The target is a DNA-binding helix-turn-helix protein from the Terrabacteria group.

Target sequence: MNKYEVNIYDQIARNIKKYRHEAGITQAVLAERVGVSHEFIRRIESKKGAKTFSVDTIWKISLALNIEVGKLFEIDIDEVVNS

Starting antibody Fv, numbered sequentially along each chain: VH: QVQLVQSGAEVKKPGSSVKVSCKASGGSIEFAGLSWVRQAPGQGLEWMGWISPLYDRDNYAQKFQGRVIITADESSNTAYMELNSLKSEDTAVYYCAKRKPRPARSKSKTSNRALAIWGQGTMVTVSS VL: DIVLTQTPLSLPVSLGDQASISCRSSQSLLHSNGNTYLHWYLQKPGQSPKLLIYKVSNRFSGVPDRFSGSGSGTDFTLKISRVEAEDLGVYFCSQALRPGRYTFGAGTKLELK

Structure prediction before any mutation:
């Protein structure tokens, strides 16, 4: 695994999608809890395009998902580790 | 509880292709890698390849490189394994299998990577 | 690729016997993160394989405590303290040291004498 090749915003976005599904809520419900547009959540969960978001937004998402904020930064070593 | 249900048995001629489906219920296929494993009659288990949809990664056993294509369709929650240029020695039961994703509230950063969830298997018979 | 060698390939037993199955790896299965990625599966006749033990010694949910795993590095053992009829079948060891590059041992058939 080469963790230094991972784009951190792509990784945060992957974790947002994963943990939103675990929580059983829609993009619209997550957006409402965070105080952002549904389109904002849709864009960051999309596999396309460059994305960035503020530390404040990351924190609010972690609260809306009821998870520790550090979970949004984790790399899944079972999915990314190679040669 | 995640379950994997595979498509039905197939009889194929040498030189043709087969595409086996593996539909998940009770959870998304996106968030944990999925493997395809085959077993020829009376033989052991042979790992063919793997896909990680969330990370857009796949990998294949060297024996199958160039003949096997593993894909996932998140909208239908279904994975596929396509094996091309079939030969009689490809007669086998084909399984899909996956690990369980780590839950958000787990304090452990370690994993087991074990294939905890298996489909029922799909018999593919290649005969002239 | 990492080769797993299981011995014996066939293990005839009587019900109530102890059974011991060996798995030897061509290279260490100890990862730098401290985990050893050696797993055991049981395939009963006519069924899909089922996870039995993960990471050497951890019993999967619902697996009776008569099953135990041990070993380190390259040498691993699965033990059954008292074989029951539902334990008959083929046992496979498997390694998952690198995601997406897994291998299986050839299997050990546990069968009645």
């Amino acid at each position: 695994m080469n963790k230094y090749e991972v784009n951190i915003y792509d990784q945060i976005a992957r974790n947002i999608k994963k943990y939103r599904h675990e929580a059983g809520i829609t993009q619209a419900v997550l957006a409402e809890r965070v105080g952002v547009s549904h389109e904002f959540i849709r864009r960051i969960e999309s596999k396309k395009g460059a994305k960035t978001f503020s530390v404040d937004t990351i924190w609010k998402i972690s609260l809306a998902l009821n998870i520790e904020v550090g979970k949004l930064f984790e790399i899944d070593i079972d999915e990314v580790v190679n040669s | 509880q995640v379950q994997l249900v595979q498509s039905g048995a197939e009889v194929k001629k040498p030189g043709s292709s087969v595409k086996v489906s593996c539909k998940a219920s009770g959870g998304s296929i996106e968030f944990a890698g999925l493997s395809w494993v085959r077993q020829a009659p009376g033989q052991g288990l042979e790992w063919m390849g793997w896909i990680s949809p969330l990370y857009d990664r796949d990998n294949y056993a060297q024996k199958f490189q160039g003949r096997v294509i593993i894909t996932a369709d998140e909208s239908s929650n279904t994975a596929y394994m396509e094996l091309n240029s079939l030969k009689s020695e490809d007669t086998a039961v084909y399984y899909c299998a996956k690990r369980k994703p780590r839950p958000a509230r787990s304090k452990s950063k370690t994993s087991n990577r074990a294939l905890a969830i298996w489909g029922q298997g799909t018999m593919v018979t290649v005969s002239s | 690729d990492i080769v797993l060698t299981q011995t014996p390939l066939s293990l005839p037993v009587s019900l109530g016997d102890q059974a011991s199955i060996s798995c030897r790896s061509s290279q260490s299965l100890l990862h730098s993160n401290g985990n050893t990625y050696l797993h055991w599966y049981l395939q009963k006749p006519g069924q899909s394989p089922k996870l039995l033990i993960y990471k050497v010694s951890n019993r999967f949910s619902g697996v009776p405590d008569r099953f135990s795993g041990s070993g380190s590095g390259t040498d691993f053992t699965l033990k059954i303290s008292r074989v029951e009829a539902e334990d008959l079948g083929v046992y496979f060891c498997s390694q998952a040291l690198r995601p997406g590059r897994y291998t299986f041992g050839a299997g050990t058939k546990l069968e009645l004498k």

All structures and binding effects here are computed rather than measured, so they may be mistaken.

## Step 1: VH 52, 53 and 55

VH S52->L/P53->K/Y55->L is expected to hurt badly, and the model cannot place the antibody reliably. In the starting design, VH S52 hydrogen bonds to target E79, and the VH P53 backbone to target K47. VH Y55 lies against target Q11, R14, D76, E79 and V80, hydrogen bonding to Q11 and the D76 backbone. Leucine side chains cannot form such bonds, though any of the mutations could be responsible.

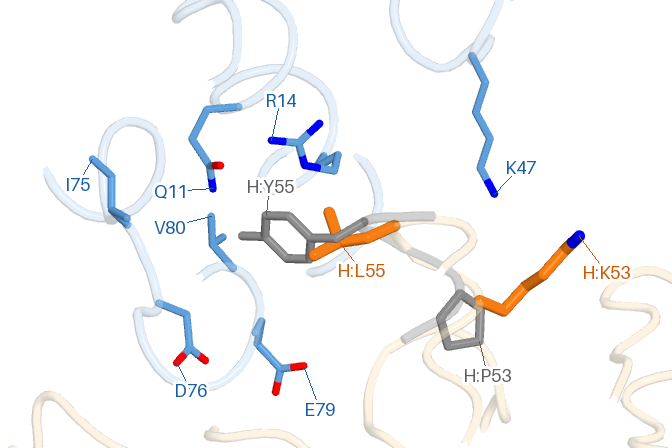
VH Y55->L and P53->K near target Q11, R14, K47 and E79, with old side chains gray, new ones orange and target residues blue. Throughout, dashed lines are the polar contacts of just the one model drawn; the text goes by what most predictions agree on, which may be fewer bonds.

## Step 2: VH 104 and 111

With VH A104->V/S111->N, predicted affinity stays about the same. Valine keeps alanine's contacts and adds packing against target E22 and K71. However, VH N111 drops serine's hydrogen bond to target D78, and VH S106 loses its bond to K71. Gains and losses may cancel, and the working design is unchanged.

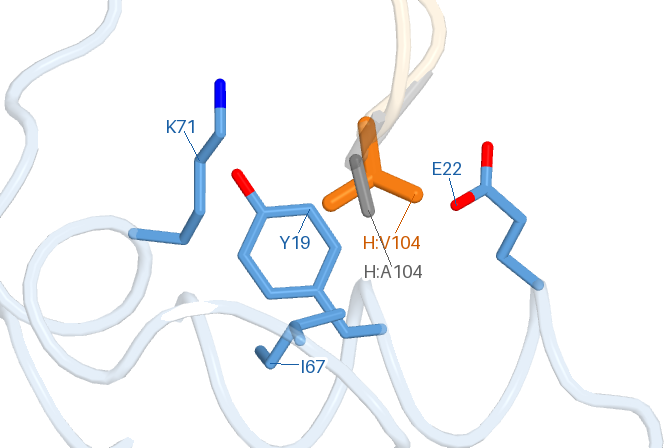
VH A104->V among target Y19, E22, I67 and K71.

## Step 3: VH 53 and 111

VH P53->I/S111->T ranks lower. Threonine retains a hydroxyl and still bonds to target D78. The likelier trouble is at target K47, which loses its backbone hydrogen bond from VH 53 and its salt bridge with VH D56. Proline's rigidity may hold this loop in position.

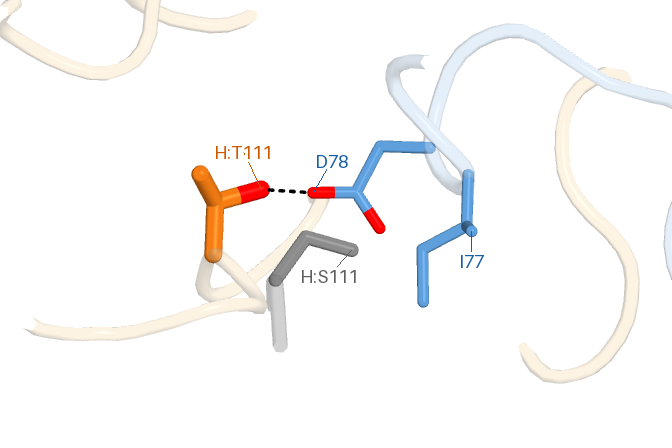
VH S111->T beside target I77 and D78.

## Step 4: VH 28, 32 and 103

Predicted affinity decreases with VH S28->A/A32->G/P103->S. Each new residue gains a contact: A28 touches target H21, the G32 backbone bonds to target E79, and S103 bonds to target E22. Meanwhile, VH E30 loses packing against target K17, and VH R99 against target D78. New contacts at the mutated sites do not guarantee a better interface overall.

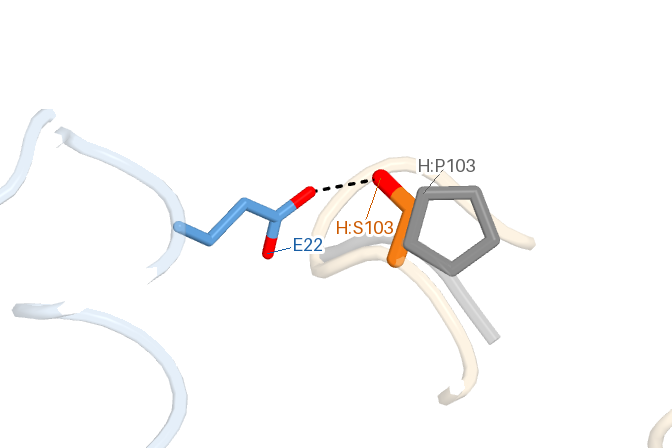
VH P103->S next to target E22.

## Step 5: VH 30 and 55

VH E30->P/Y55->F is far less likely to bind, by the model, which finds no dependable pose. Proline removes the charge that pairs VH E30 with target K17. Phenylalanine keeps the ring at VH 55 but lacks tyrosine's hydrogen-bonding hydroxyl. Either loss could matter.

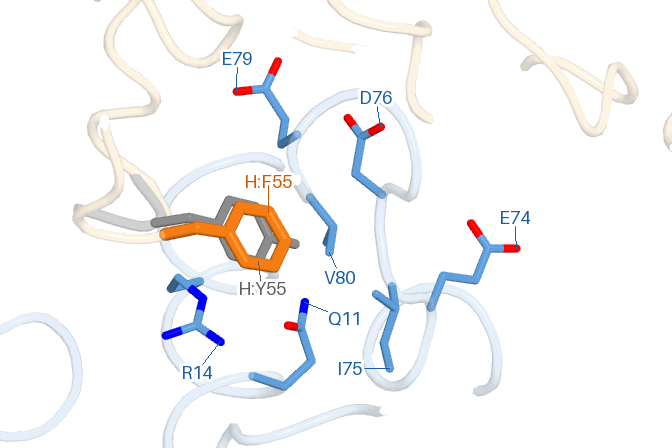
VH Y55->F near target Q11, R14, D76, E79 and V80.

## Step 6: VH 32

VH A32->G alone is expected to make little difference. Alanine only grazes target E79, whereas glycine offers it a backbone hydrogen bond. Elsewhere, framework residue VH E74 loses its salt bridge to target K47, perhaps offsetting the gain. The mutation is set aside.

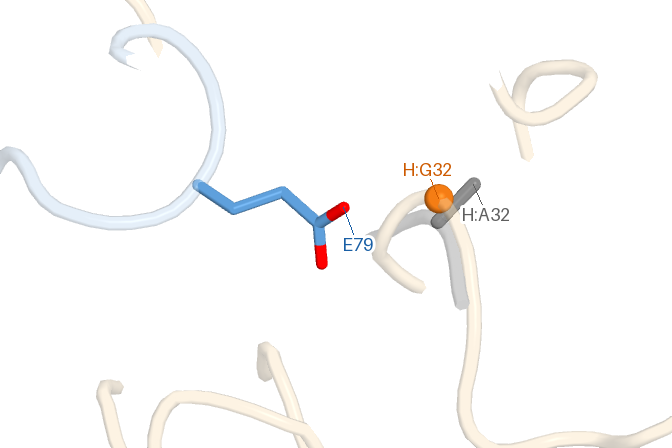
VH A32->G beside target E79.

## Step 7: VH 99 and VL 33

VH R99->K with VL N33->T ranks about level, so the starting sequence remains the working design. Lysine preserves the salt bridge to target E79 but loses the one to D76, suggesting that the latter is dispensable. VL 33 just brushes target I77 either way.

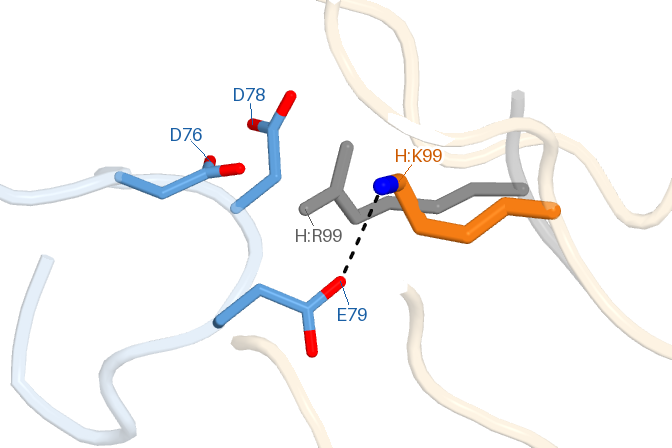
VH R99->K facing target D76, D78 and E79.

## Step 8: VH 54

VH L54->S is expected to help, and it becomes the working design. Leucine rests against target R14 and bonds to it through the backbone, while serine sits only lightly near R14 and E79. The VH A32 backbone now bonds to E79. A small polar residue may suit this charged spot better, letting nearby loops settle.

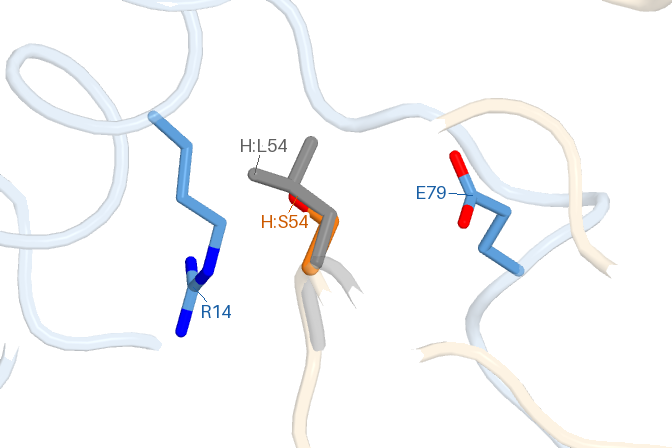
VH L54->S by target R14 and E79.

## Step 9: VH 54 and 113

Predicted affinity falls sharply for VH S54->V/R113->K, and the pose becomes uncertain. Valine puts a branched, greasy group by target R14 and E79. Lysine keeps the charge of VH R113 but may not reproduce its salt bridge to target D78. The two effects cannot be separated here.

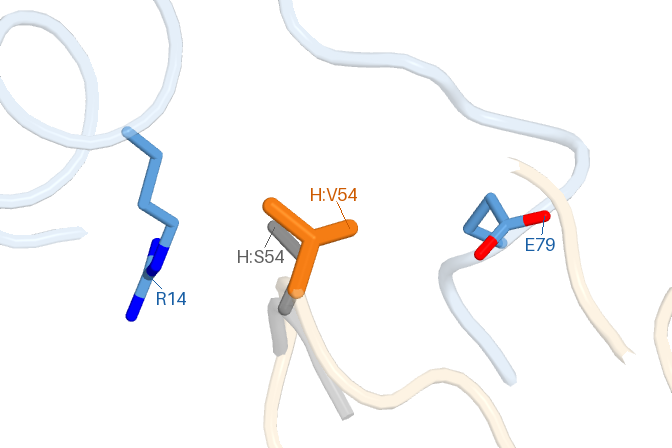
VH S54->V near target R14 and E79.

## Step 10: VH 55 and 109

VH Y55->K/K109->Y ranks far lower, with no trustworthy placement on the target. VH K109 has only a glancing contact with target I77, so suspicion falls on VH 55. A flexible lysine is probably a poor substitute for the broad ring there, and it brings positive charge near target R14.

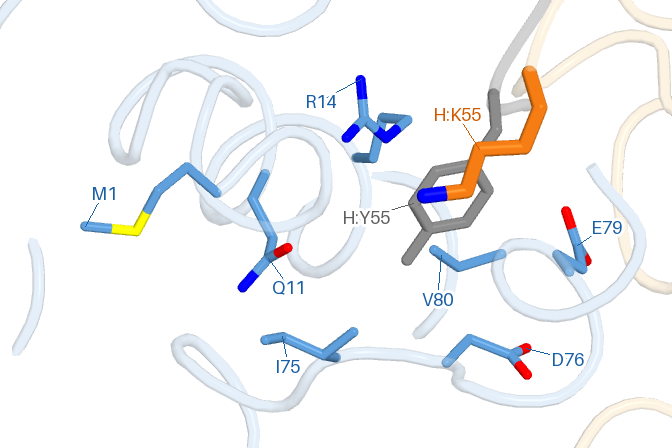
VH Y55->K near target Q11, R14, D76 and E79.

## Step 11: VH 53, 57 and 111

The VH P53->D/R57->I/S111->N variant is expected to be a much weaker binder, and the model settles on no clear pose. The original residues contact target K47, M1 and D78, respectively. Since S111->N was tolerated in step 2, the CDR-H2 mutations are likelier causes.

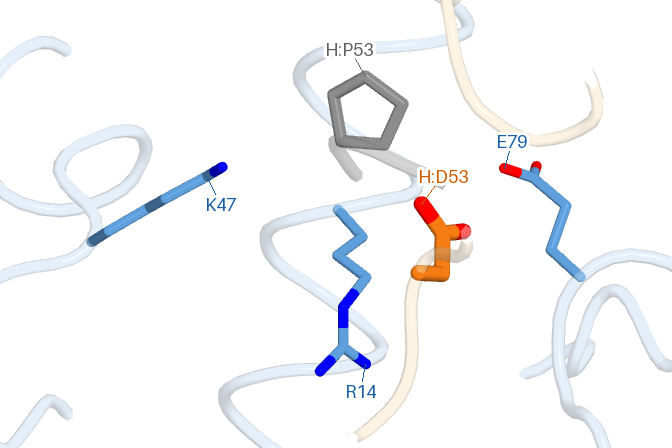
VH P53->D laid onto the working design's pose, with target R14, K47 and E79.

## Step 12: VH 55 and 57

VH Y55->D/R57->H is expected to hurt severely, leaving the binding mode unresolved. Aspartate removes the ring and would put negative charge close to target D76 and E79, inviting repulsion. Histidine may also disturb the contact between VH R57 and target M1.

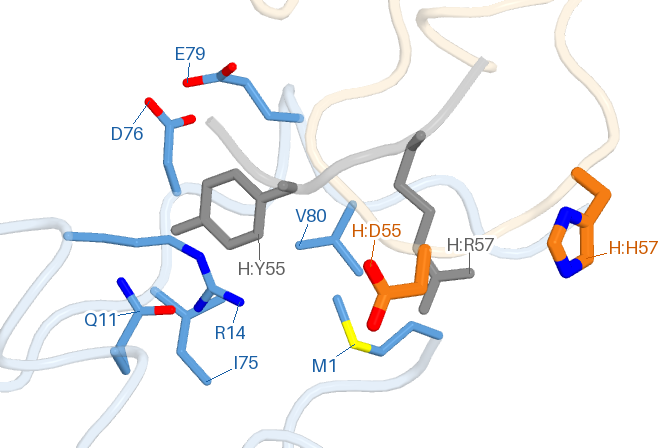
VH Y55->D and R57->H overlaid on the working design's pose, near target M1, R14, D76 and E79.

## Step 13: VH 32, VH 103 and VL 97

Predicted affinity increases with VH A32->G/P103->S plus VL L97->F, and all three are carried forward. VH S103 hydrogen bonds to target E22, which proline hardly reaches, and VH G32 keeps the backbone bond to target E79. Target D76 gains a hydrogen bond from VH Y55 and swaps its salt bridge from VH R99 to R102. VL 97 makes no lasting target contact before or after.

Both VH mutations also appeared in step 4, which ranked lower. Their companions and background differ here, so no single mutation earns the credit.

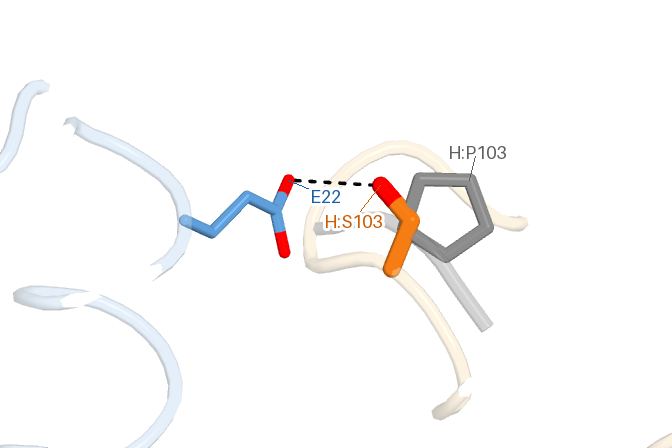
VH P103->S alongside target E22.

## Step 14: VL 31

VL H31->S leaves predicted affinity essentially unchanged and is not adopted. Neither histidine nor serine engages the target, which fits the neutral result.

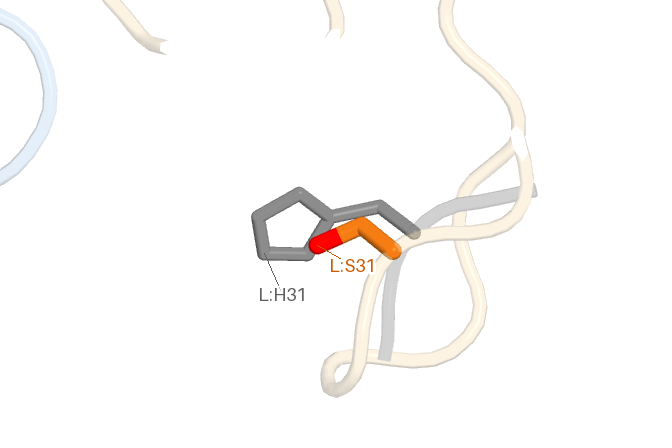
VL H31->S, with no target residue close enough to draw.

## Step 15: VH 55

By the model, VH Y55->N is much less likely to bind. Asparagine forms hydrogen bonds to target R14 and E79, but gives up tyrosine's bonds to Q11 and D76 and all of its packing. This mutation isolates the position, and it suggests that a small polar group cannot replace a ring spanning the site.

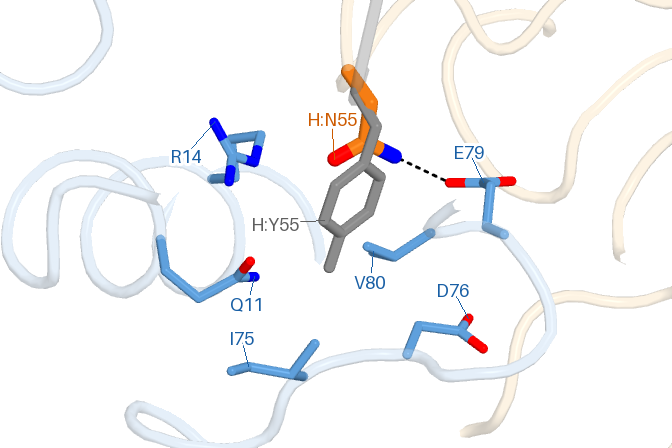
VH Y55->N among target Q11, R14, D76, E79 and V80.

## Step 16: VH 102 and 103

VH R102->S/S103->F ranks lower, and the pose shifts. Removing arginine relieves a close approach to the like charges of target K18 and K71, but sacrifices salt bridges to target E74 and D76. Phenylalanine lies against target K18, Y19 and E22, while the hydrogen bonds from VH 103 and A104 to E22 disappear. The added bulk apparently does not repay the lost polar contacts.

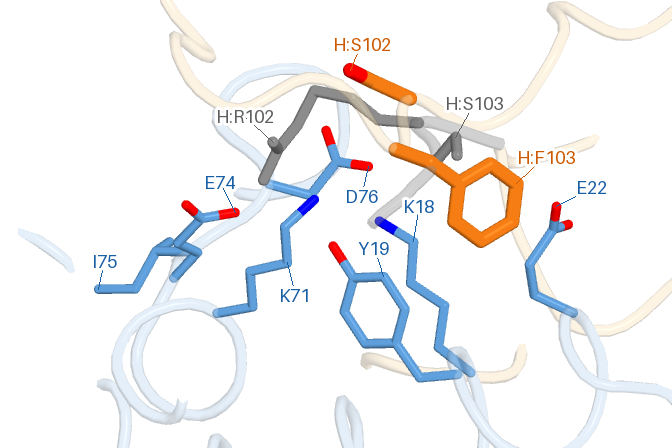
VH R102->S and S103->F near target K18, Y19, E22, K71, E74 and D76.

## Step 17: VH 116 and VL 31

VH A116->P with VL H31->S is expected to be a stronger binder, and both are kept. Neither position contacts the target steadily, though VH P101 now leans on target K18. Since H31->S alone was neutral in step 14, the proline probably matters. It may stiffen the base of CDR-H3, but the contacts do not establish this.

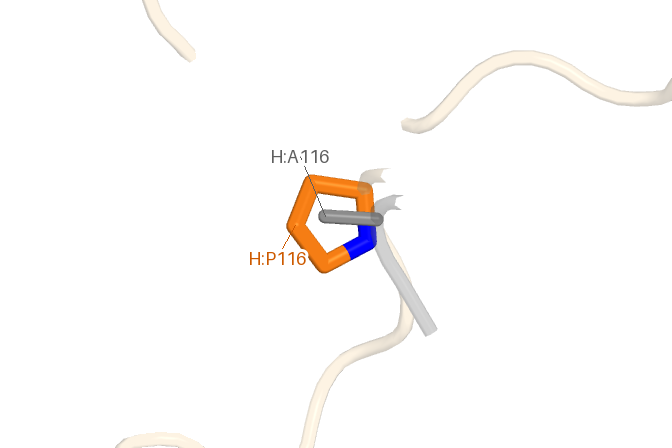
VH A116->P, with no target residue near enough to show.

## The final design

The best design overall carries VH A32->G/L54->S/P103->S/A116->P and VL H31->S/L97->F. It ranks far above the start, with a confidently predicted interface.

Final sequence: VH: QVQLVQSGAEVKKPGSSVKVSCKASGGSIEFGGLSWVRQAPGQGLEWMGWISPSYDRDNYAQKFQGRVIITADESSNTAYMELNSLKSEDTAVYYCAKRKPRSARSKSKTSNRALPIWGQGTMVTVSS VL: DIVLTQTPLSLPVSLGDQASISCRSSQSLLSSNGNTYLHWYLQKPGQSPKLLIYKVSNRFSGVPDRFSGSGSGTDFTLKISRVEAEDLGVYFCSQAFRPGRYTFGAGTKLELK

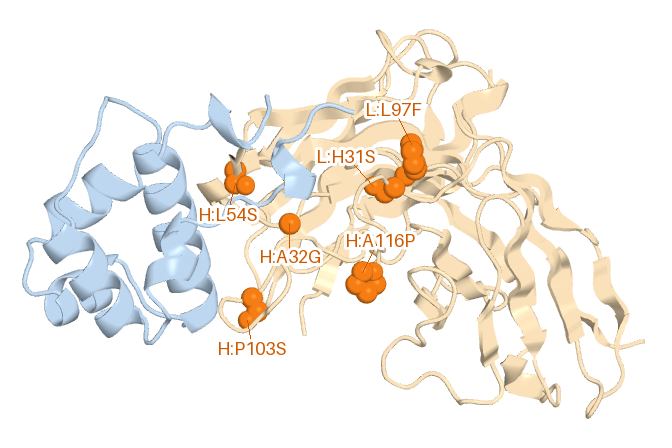
The final complex, with the target pale blue, the binder pale orange and side chains that differ from the start as orange spheres.

## What this target wants

The predictions favor tyrosine at VH 55, covering the target patch of Q11, R14, D76, E79 and V80 and hydrogen bonding to it. Every variant that replaces it ranks far lower. Beside it, they favor serine over leucine at VH 54 and retaining proline at VH 53, although that proline was never changed alone.

The target's acidic stretch is met by positive charges and hydrogen bond donors: VH R102 for E74 and D76, VH S111 and R113 for D78, and VH R99, S52, S54 and the G32 backbone for E79. Lysine appears tolerable at VH 99. The target's basic residues take acidic partners, with VH E30 and E74 at K17 and VH D56 at K47. VH F31 covers target K17, K18 and H21, while VH S103 bonds to target E22.

The model argues against losing the tyrosine, placing greasy bulk at VH 54, or trading the polar contacts of VH 102 and 103 for packing. Positions away from the interface, such as VH 116, may still offer gains in predicted affinity.